Side-chain changes in a minibinder against UPF0250 protein EYN54_08210

The target is UPF0250 protein EYN54_08210 from Methylococcales, or possibly one domain of it.

Target sequence: MTEHTSLLDFPCSFALKVVGHSSPTLKDTVLTIIQNHVAEIDKSTVKSRPSKNGKYTALTVTIVATSQVQLDAIYHDLTDCDAIVMAL

Starting binder: DRRERRERWFRAIIELLEEILEILEELEEEEEGEDENIRRVIELLRRVLEYLKENKGSEDAFEVLMRIRKELKSFEGGDPFYHVMKLIFGV

Predicted complex (target, then binder):
């Protein structure tokens, strides 16, 4: 990665923002991907916001990020998922 | 009719991008403007939408999207725009 994302001081609280196609399984799909790289997620802190016409849903998943390598791996896996439109 | 199909496709893309933009703007308000990546993506999508709306009915929607995709690929600066463009134009 050639980004200037190495300005983070790890470990840190990091809010992953994911927009995906609305479905009853979107949240579980996103959490499963993130959990492959993060030891524990407090699911009660996950925020969900549907778009105006309901076709898309934004999820905010807050994690404790431990390294840039960890974050890059999470973004890579989220981007590979067809249910996900974008990860920020 | 090819013209009507192009116009429906053009309208569908604009509607998709407008809905994505709406949800990103709500996320930006929630973050109180502190997330630089969201702000840059919002600005990019607004420019793409403006271009598509100005060219509605005057060009082939496919050719417009391919030109926008080509220009956006030149922003290889390693921020999340790369992933956003891959997702949007991979529809």
């Amino acid at each position: 990665m050639t980004e200037h994302t190495s300005l983070l001081d790890f470990p840190c609280s990091f809010a992953l923002k994911v927009v995906g196609h609305s479905s009853p399984t979107l949240k579980d799909t996103v959490l499963t991907i993130i959990q492959n790289h993060v030891a524990e997620i407090d699911k009660s802190t996950v925020k969900s916001r549907p778009s105006k016409n309901g076709k898309y849903t934004a999820l905010t998943v807050t994690i404790v990020a431990t390294s840039q390598v960890q974050l890059d791996a999470i973004y890579h896996d989220l981007t590979d998922c067809d249910a996900i439109v974008m990860a920020l | 009719d090819r013209r009507e199909r192009r116009e429906r496709w053009f309208r569908a893309i604009i509607e998709l991008l407008e809905e994505i933009l709406e949800i990103l703007e709500e996320l930006e308000e929630e973050e109180e403007g502190e997330d630089e990546n969201i702000r840059r993506v919002i600005e990019l999508l607004r420019r793409v939408l403006e271009y598509l709306k100005e060219n509605k009915g005057s060009e082939d929607a496919f050719e417009v999207l391919m030109r926008i995709r080509k220009e956006l690929k030149s922003f290889e600066g390693g921020d999340p725009f790369y992933h956003v463009m891959k997702l949007i134009f991979g529809v």

Every structure and binding effect described here is predicted by computer, not measured.

1. I38R replaces the binder's Ile38, which rests against target Lys17 and Leu88. Carrying it, the binder is predicted to be impaired relative to the starting design, our first baseline. No reliable pose emerges. Arginine probably suits neither the greasy leucine nor the positively charged lysine.

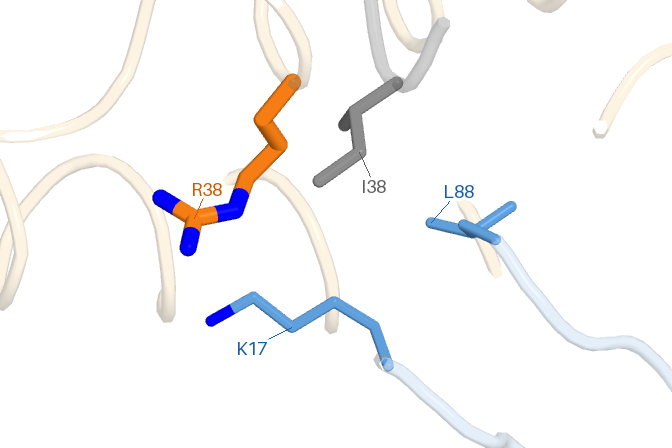
I38R beside target Lys17 and Leu88, with the old side chain gray, the new one orange and target residues blue. Dashes in these pictures mark polar contacts in a single prediction; some don't hold up in repeat predictions, and the text doesn't count them.

2. E31L and D35H alter two binder acids that form salt bridges with target Lys17. Predicted affinity decreases from the baseline. The complex cannot be modelled with confidence. Removing both partners of the lysine may be costly, though the two effects cannot be separated.

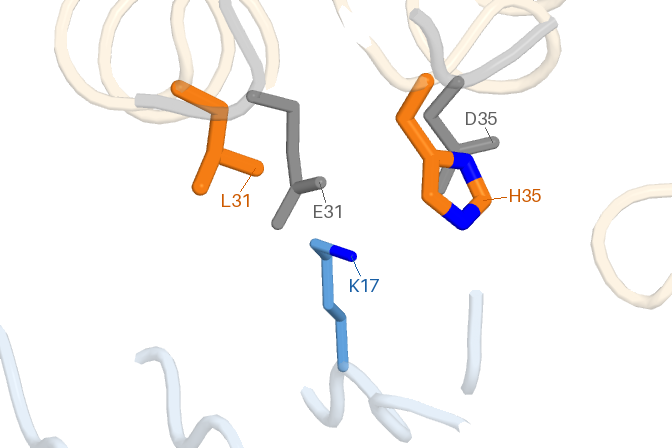
E31L and D35H with target Lys17.

3. I23W replaces an isoleucine nestled among target Val19, Ser51, Thr57 and Ala58, while G77N alters a loop glycine with no steady target contact. The predicted verdict is detrimental. The binder has no dependable placement; tryptophan may be too bulky here, but the loop change could also contribute.

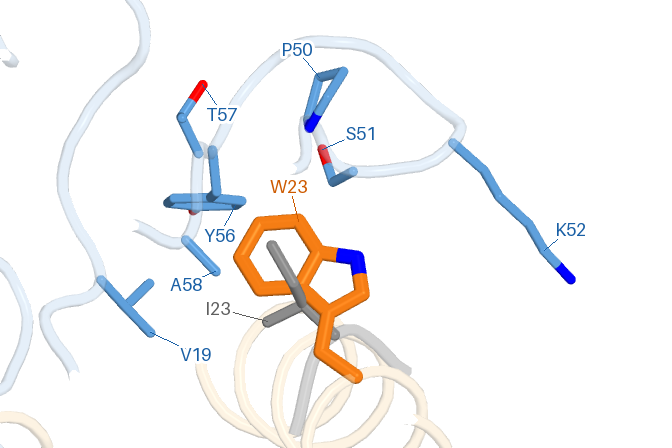
I23W among target residues including Val19, Ser51, Thr57 and Ala58.

4. L27F replaces a leucine touching target Ala58, and G90N a glycine without lasting target contact. With both, the binder is predicted to bind better than the baseline. Phe27 reaches target Lys17 as well as Ala58, while Asn90 makes no steady contact. Binder Glu30 gains a salt bridge to that lysine, and binder Asp35 loses its own. The ring plausibly covers the target's strands more fully, although it is not tested alone. Both changes enter the baseline.

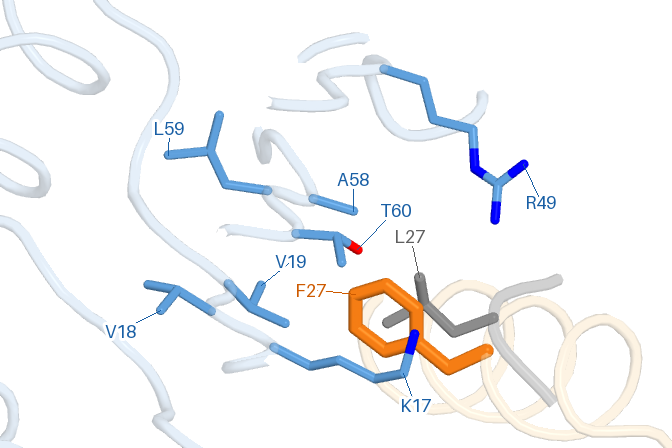
L27F near target Lys17, Val19 and Ala58.

5. E19D shortens a glutamate that hydrogen-bonds to target Ser51 and touches Asn53 and Tyr56; F27A removes the ring lying on target Lys17 and Ala58. Modelled affinity falls below the baseline. No trustworthy pose results, perhaps because two contact points shrink at once.

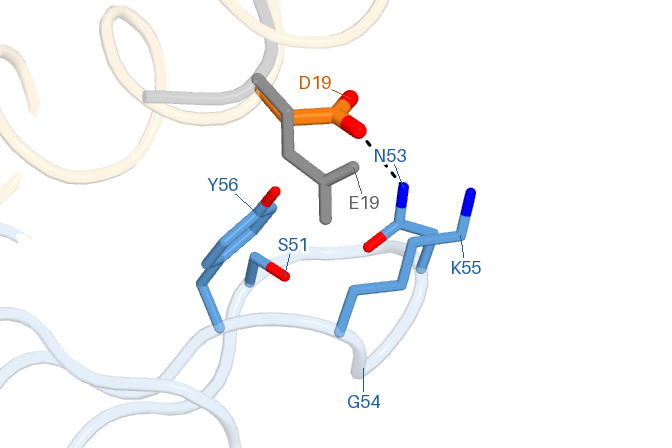
E19D beside target Ser51, Asn53 and Tyr56.

6. I23L swaps an isoleucine, now touching target Val19 and Ser51, for its isomer. The prediction rates this mutant beneficial. Leu23 lies against target Ser51, Tyr56 and Ala58, with a backbone hydrogen bond to target Arg49 that does not persist in later models. Leucine branches farther from the backbone, which probably fits this site better and also suits a helix. I23L joins the baseline.

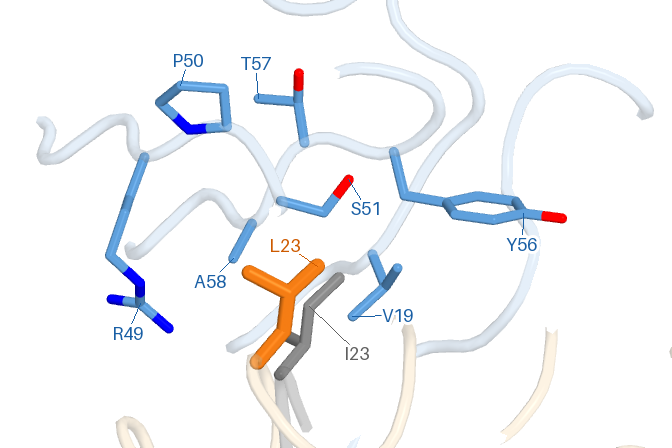
I23L near target Arg49, Ser51, Tyr56 and Ala58.

7. I20R replaces an isoleucine against target Tyr56, and H83N a histidine grazing target Thr79, Val85 and Met86. The binder is predicted to be severely impaired compared with the baseline. Its pose shifts: Arg20 meets target Val85 and Met86, while Asn83 touches Met86 and hydrogen-bonds to the target's Ala87 backbone. Binder Glu19 loses its hold on target Ser51. Placing polar groups on a largely hydrophobic patch may drive the displacement.

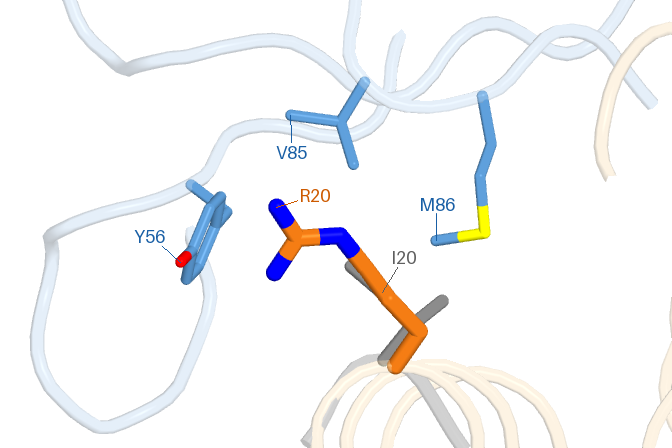
I20R with target Tyr56, Val85 and Met86, the old binder laid onto the new pose.

8. D35H and F62E alter a loop aspartate and a third-helix phenylalanine, neither in steady contact with the target in the baseline. Predicted affinity increases sharply. His35 settles on target Leu88, while Glu62 makes no lasting contact. Binder Pro80 gains target Met86 and Leu88, and binder Glu30 hydrogen-bonds to target Thr60. Histidine may cover leucine better than aspartate can, but Glu62 could act indirectly. D35H also appeared in mutant 2, so its partners may matter. Both changes are carried forward.

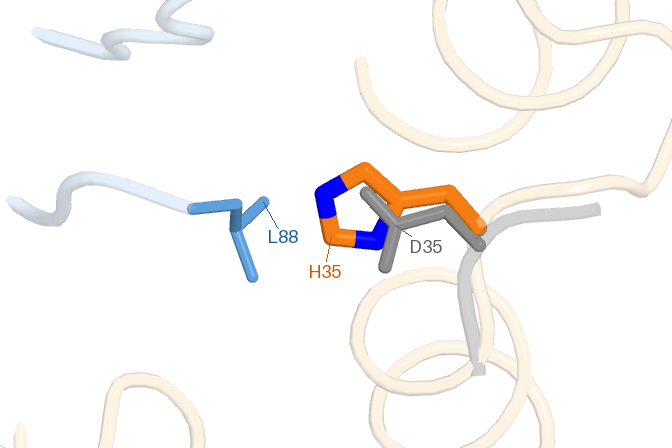
D35H beside target Leu88.

9. F10M and E15R alter two first-helix residues with no stable target contacts. The computed verdict is strongly detrimental. Neither new residue engages the target, yet binder Glu19 loses hydrogen bonds to the backbone of target Asn53 and Gly54, and binder Pro80 leaves target Met86. Any effect seems indirect.

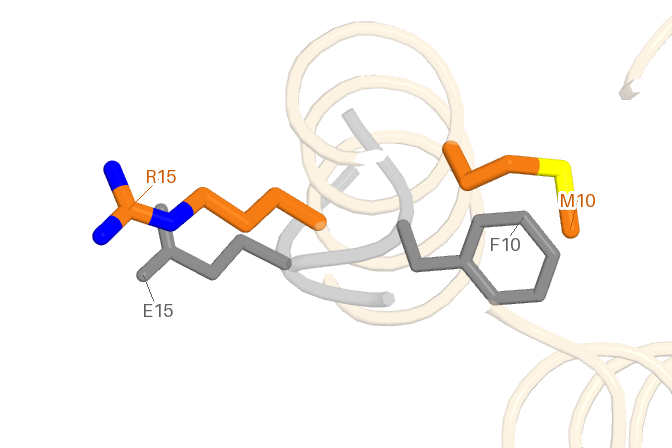
E15R and F10M, with no target residue close enough to draw.

10. E19D shortens the glutamate now hydrogen-bonded to target Ser51, Asn53 and the backbone from Asn53 to Lys55. E26N replaces the acid paired with target Arg49. Carrying both, the binder is expected to bind less well than the baseline. Asp19 keeps the Ser51 and Asn53 bonds and gains the Lys52 backbone, but misses Gly54 and Lys55. Asn26 touches the arginine without a salt bridge. Shorter reach and lost charge could both matter.

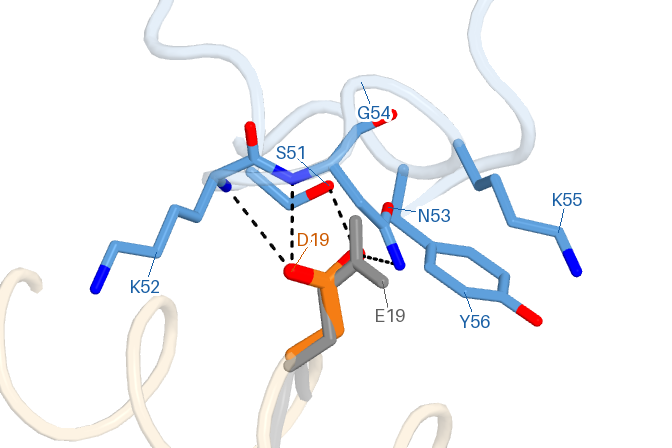
E19D along the target loop from Ser51 to Lys55, and Tyr56.

11. E19D again shortens the glutamate bound to the target's Ser51 to Lys55 loop, while H83W replaces the histidine against target Thr79. Predicted affinity drops far below the baseline. Asp19 holds less of the loop. Trp83 spreads over target Thr79, Val85 and Met86, but binder Pro80 and Val84 lose that methionine. The larger ring may displace its neighbours.

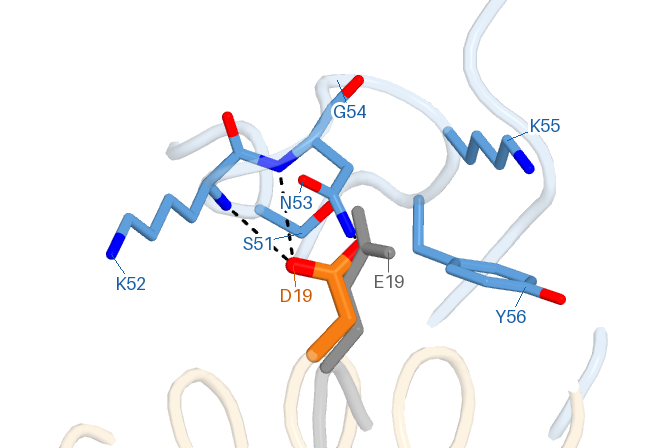
E19D with target Ser51, Lys52, Asn53 and nearby residues.

12. E15R alone reverses the charge of a binder residue without steady target contact. The prediction judges it highly detrimental, so this change could account for mutant 9 without F10M. Arg15 also makes no steady contact, and binder Glu19 again loses the backbone of target Gly54. The contacts explain little; longer-range repulsion from the target's lysine-bearing loop is one possibility.

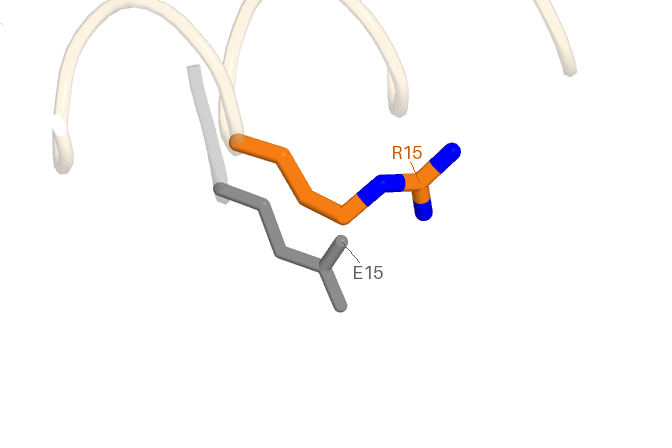
E15R, with no target residue near enough to be shown.

13. E30A removes a glutamate that forms a salt bridge with target Lys17 and a hydrogen bond with target Thr60. The binder is predicted to be greatly impaired relative to the baseline. Ala30 makes no lasting contact, and binder His35 slips off target Leu88. The carboxylate apparently anchors this region through two interactions that a methyl group cannot supply.

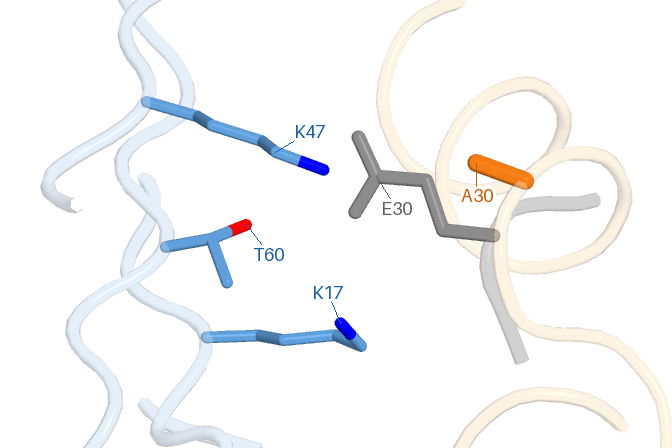
E30A near target Lys17, Lys47 and Thr60.

14. E26N replaces the salt-bridge partner of target Arg49, and H83W the histidine on target Thr79. Modelled affinity decreases steeply from the baseline. Asn26 keeps contact but loses the charge pairing, while Trp83 leaves Thr79 for target Met86 and Ala87. Both mutants containing H83W fare very poorly, which casts suspicion on it without isolating it.

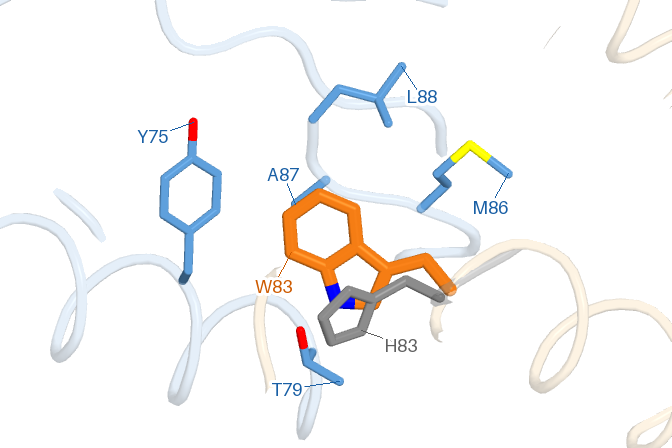
H83W near target Thr79, Met86 and Ala87, the old binder laid onto the new pose.

15. H83L alone replaces the histidine touching target Thr79. The predicted verdict is markedly detrimental. Leu83 moves to target Met86, which binder Pro80 and Val84 both lose, and Pro80 also leaves target Leu88. Considering asparagine and tryptophan too, histidine's particular shape and polarity may be what seats this helix, since every replacement ends up on the methionine.

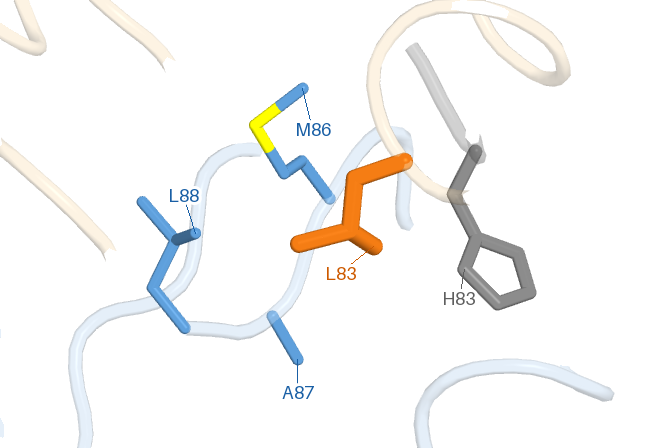
H83L beside target Met86, Ala87 and Leu88, the old binder laid onto the new pose.

16. L16A trims a leucine that only brushes target Tyr56, and E19D shortens the glutamate holding the target's Ser51 to Lys55 loop. Together they leave the binder weaker than the baseline in the prediction. Ala16 touches the tyrosine, but Asp19 hydrogen-bonds only to target Asn53, and binder Glu30 loses target Thr60. Aspartate again seems too short for the full network, although it is never tested alone.

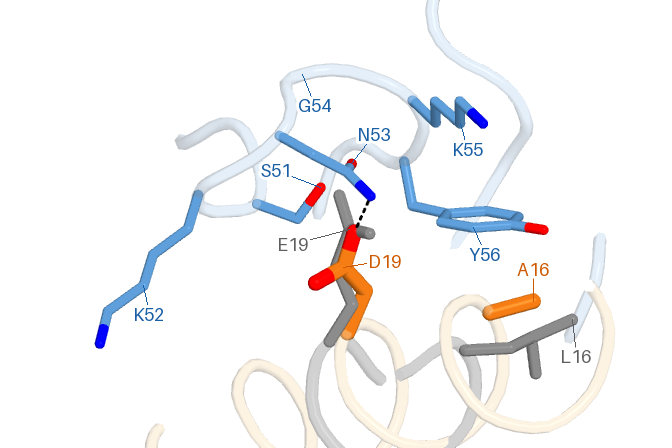
E19D and L16A with target Ser51, Asn53 and Tyr56.

17. L23F replaces the leucine against target Ser51, Tyr56 and Ala58, while I38A trims the isoleucine on target Leu88. Predicted affinity falls far short of the baseline. No convincing pose is found. Crowding at position 23, as suspected with tryptophan, and a gap at position 38 are both plausible causes.

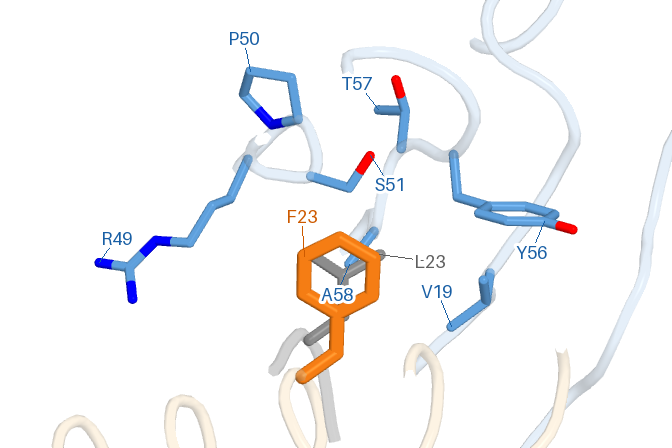
L23F among target residues including Ser51, Tyr56 and Ala58.

The best design is mutant 8, which carries I23L, L27F, D35H, F62E and G90N. It is predicted to bind far better than the starting binder, with a confidently modelled interface.

Final binder: DRRERRERWFRAIIELLEEILELLEEFEEEEEGEHENIRRVIELLRRVLEYLKENKGSEDAEEVLMRIRKELKSFEGGDPFYHVMKLIFNV

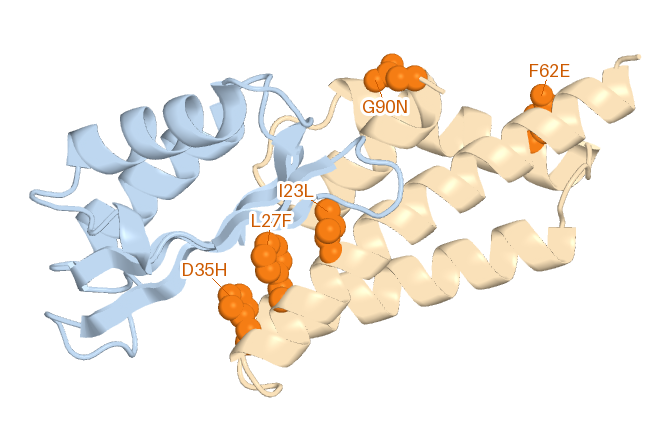
The final complex, target pale blue and binder pale orange, with side chains that differ from the start as orange spheres.

For this target, the predictions favor a first helix with hydrophobic residues in the middle and long acids on either side. Binder position 23 prefers leucine against target Ser51, Tyr56 and Ala58, while Phe27 spreads over target Lys17, Val18, Val19, Ala58 and Leu59. Glutamate at 19 holds the target's Ser51 to Lys55 loop, and glutamates at 26, 30 and 31 pair with target Arg49 and Lys17. Of these acids, Glu30, which also bonds to target Thr60, has the most direct support.

The predictions also favor covering the target's hydrophobic Val85, Met86 and Leu88, here with binder Leu24, His35, Ile38, Pro80, Val84 and Leu87, and keeping His83 against target Thr79. Single changes argue against arginine at 15 or 38, alanine at 30 and leucine at 83. Aromatic rings at 23, arginine at 20, tryptophan or asparagine at 83, and shorter side chains at 19, 26, 27 or 38 also look unfavorable, though that evidence comes only from paired changes.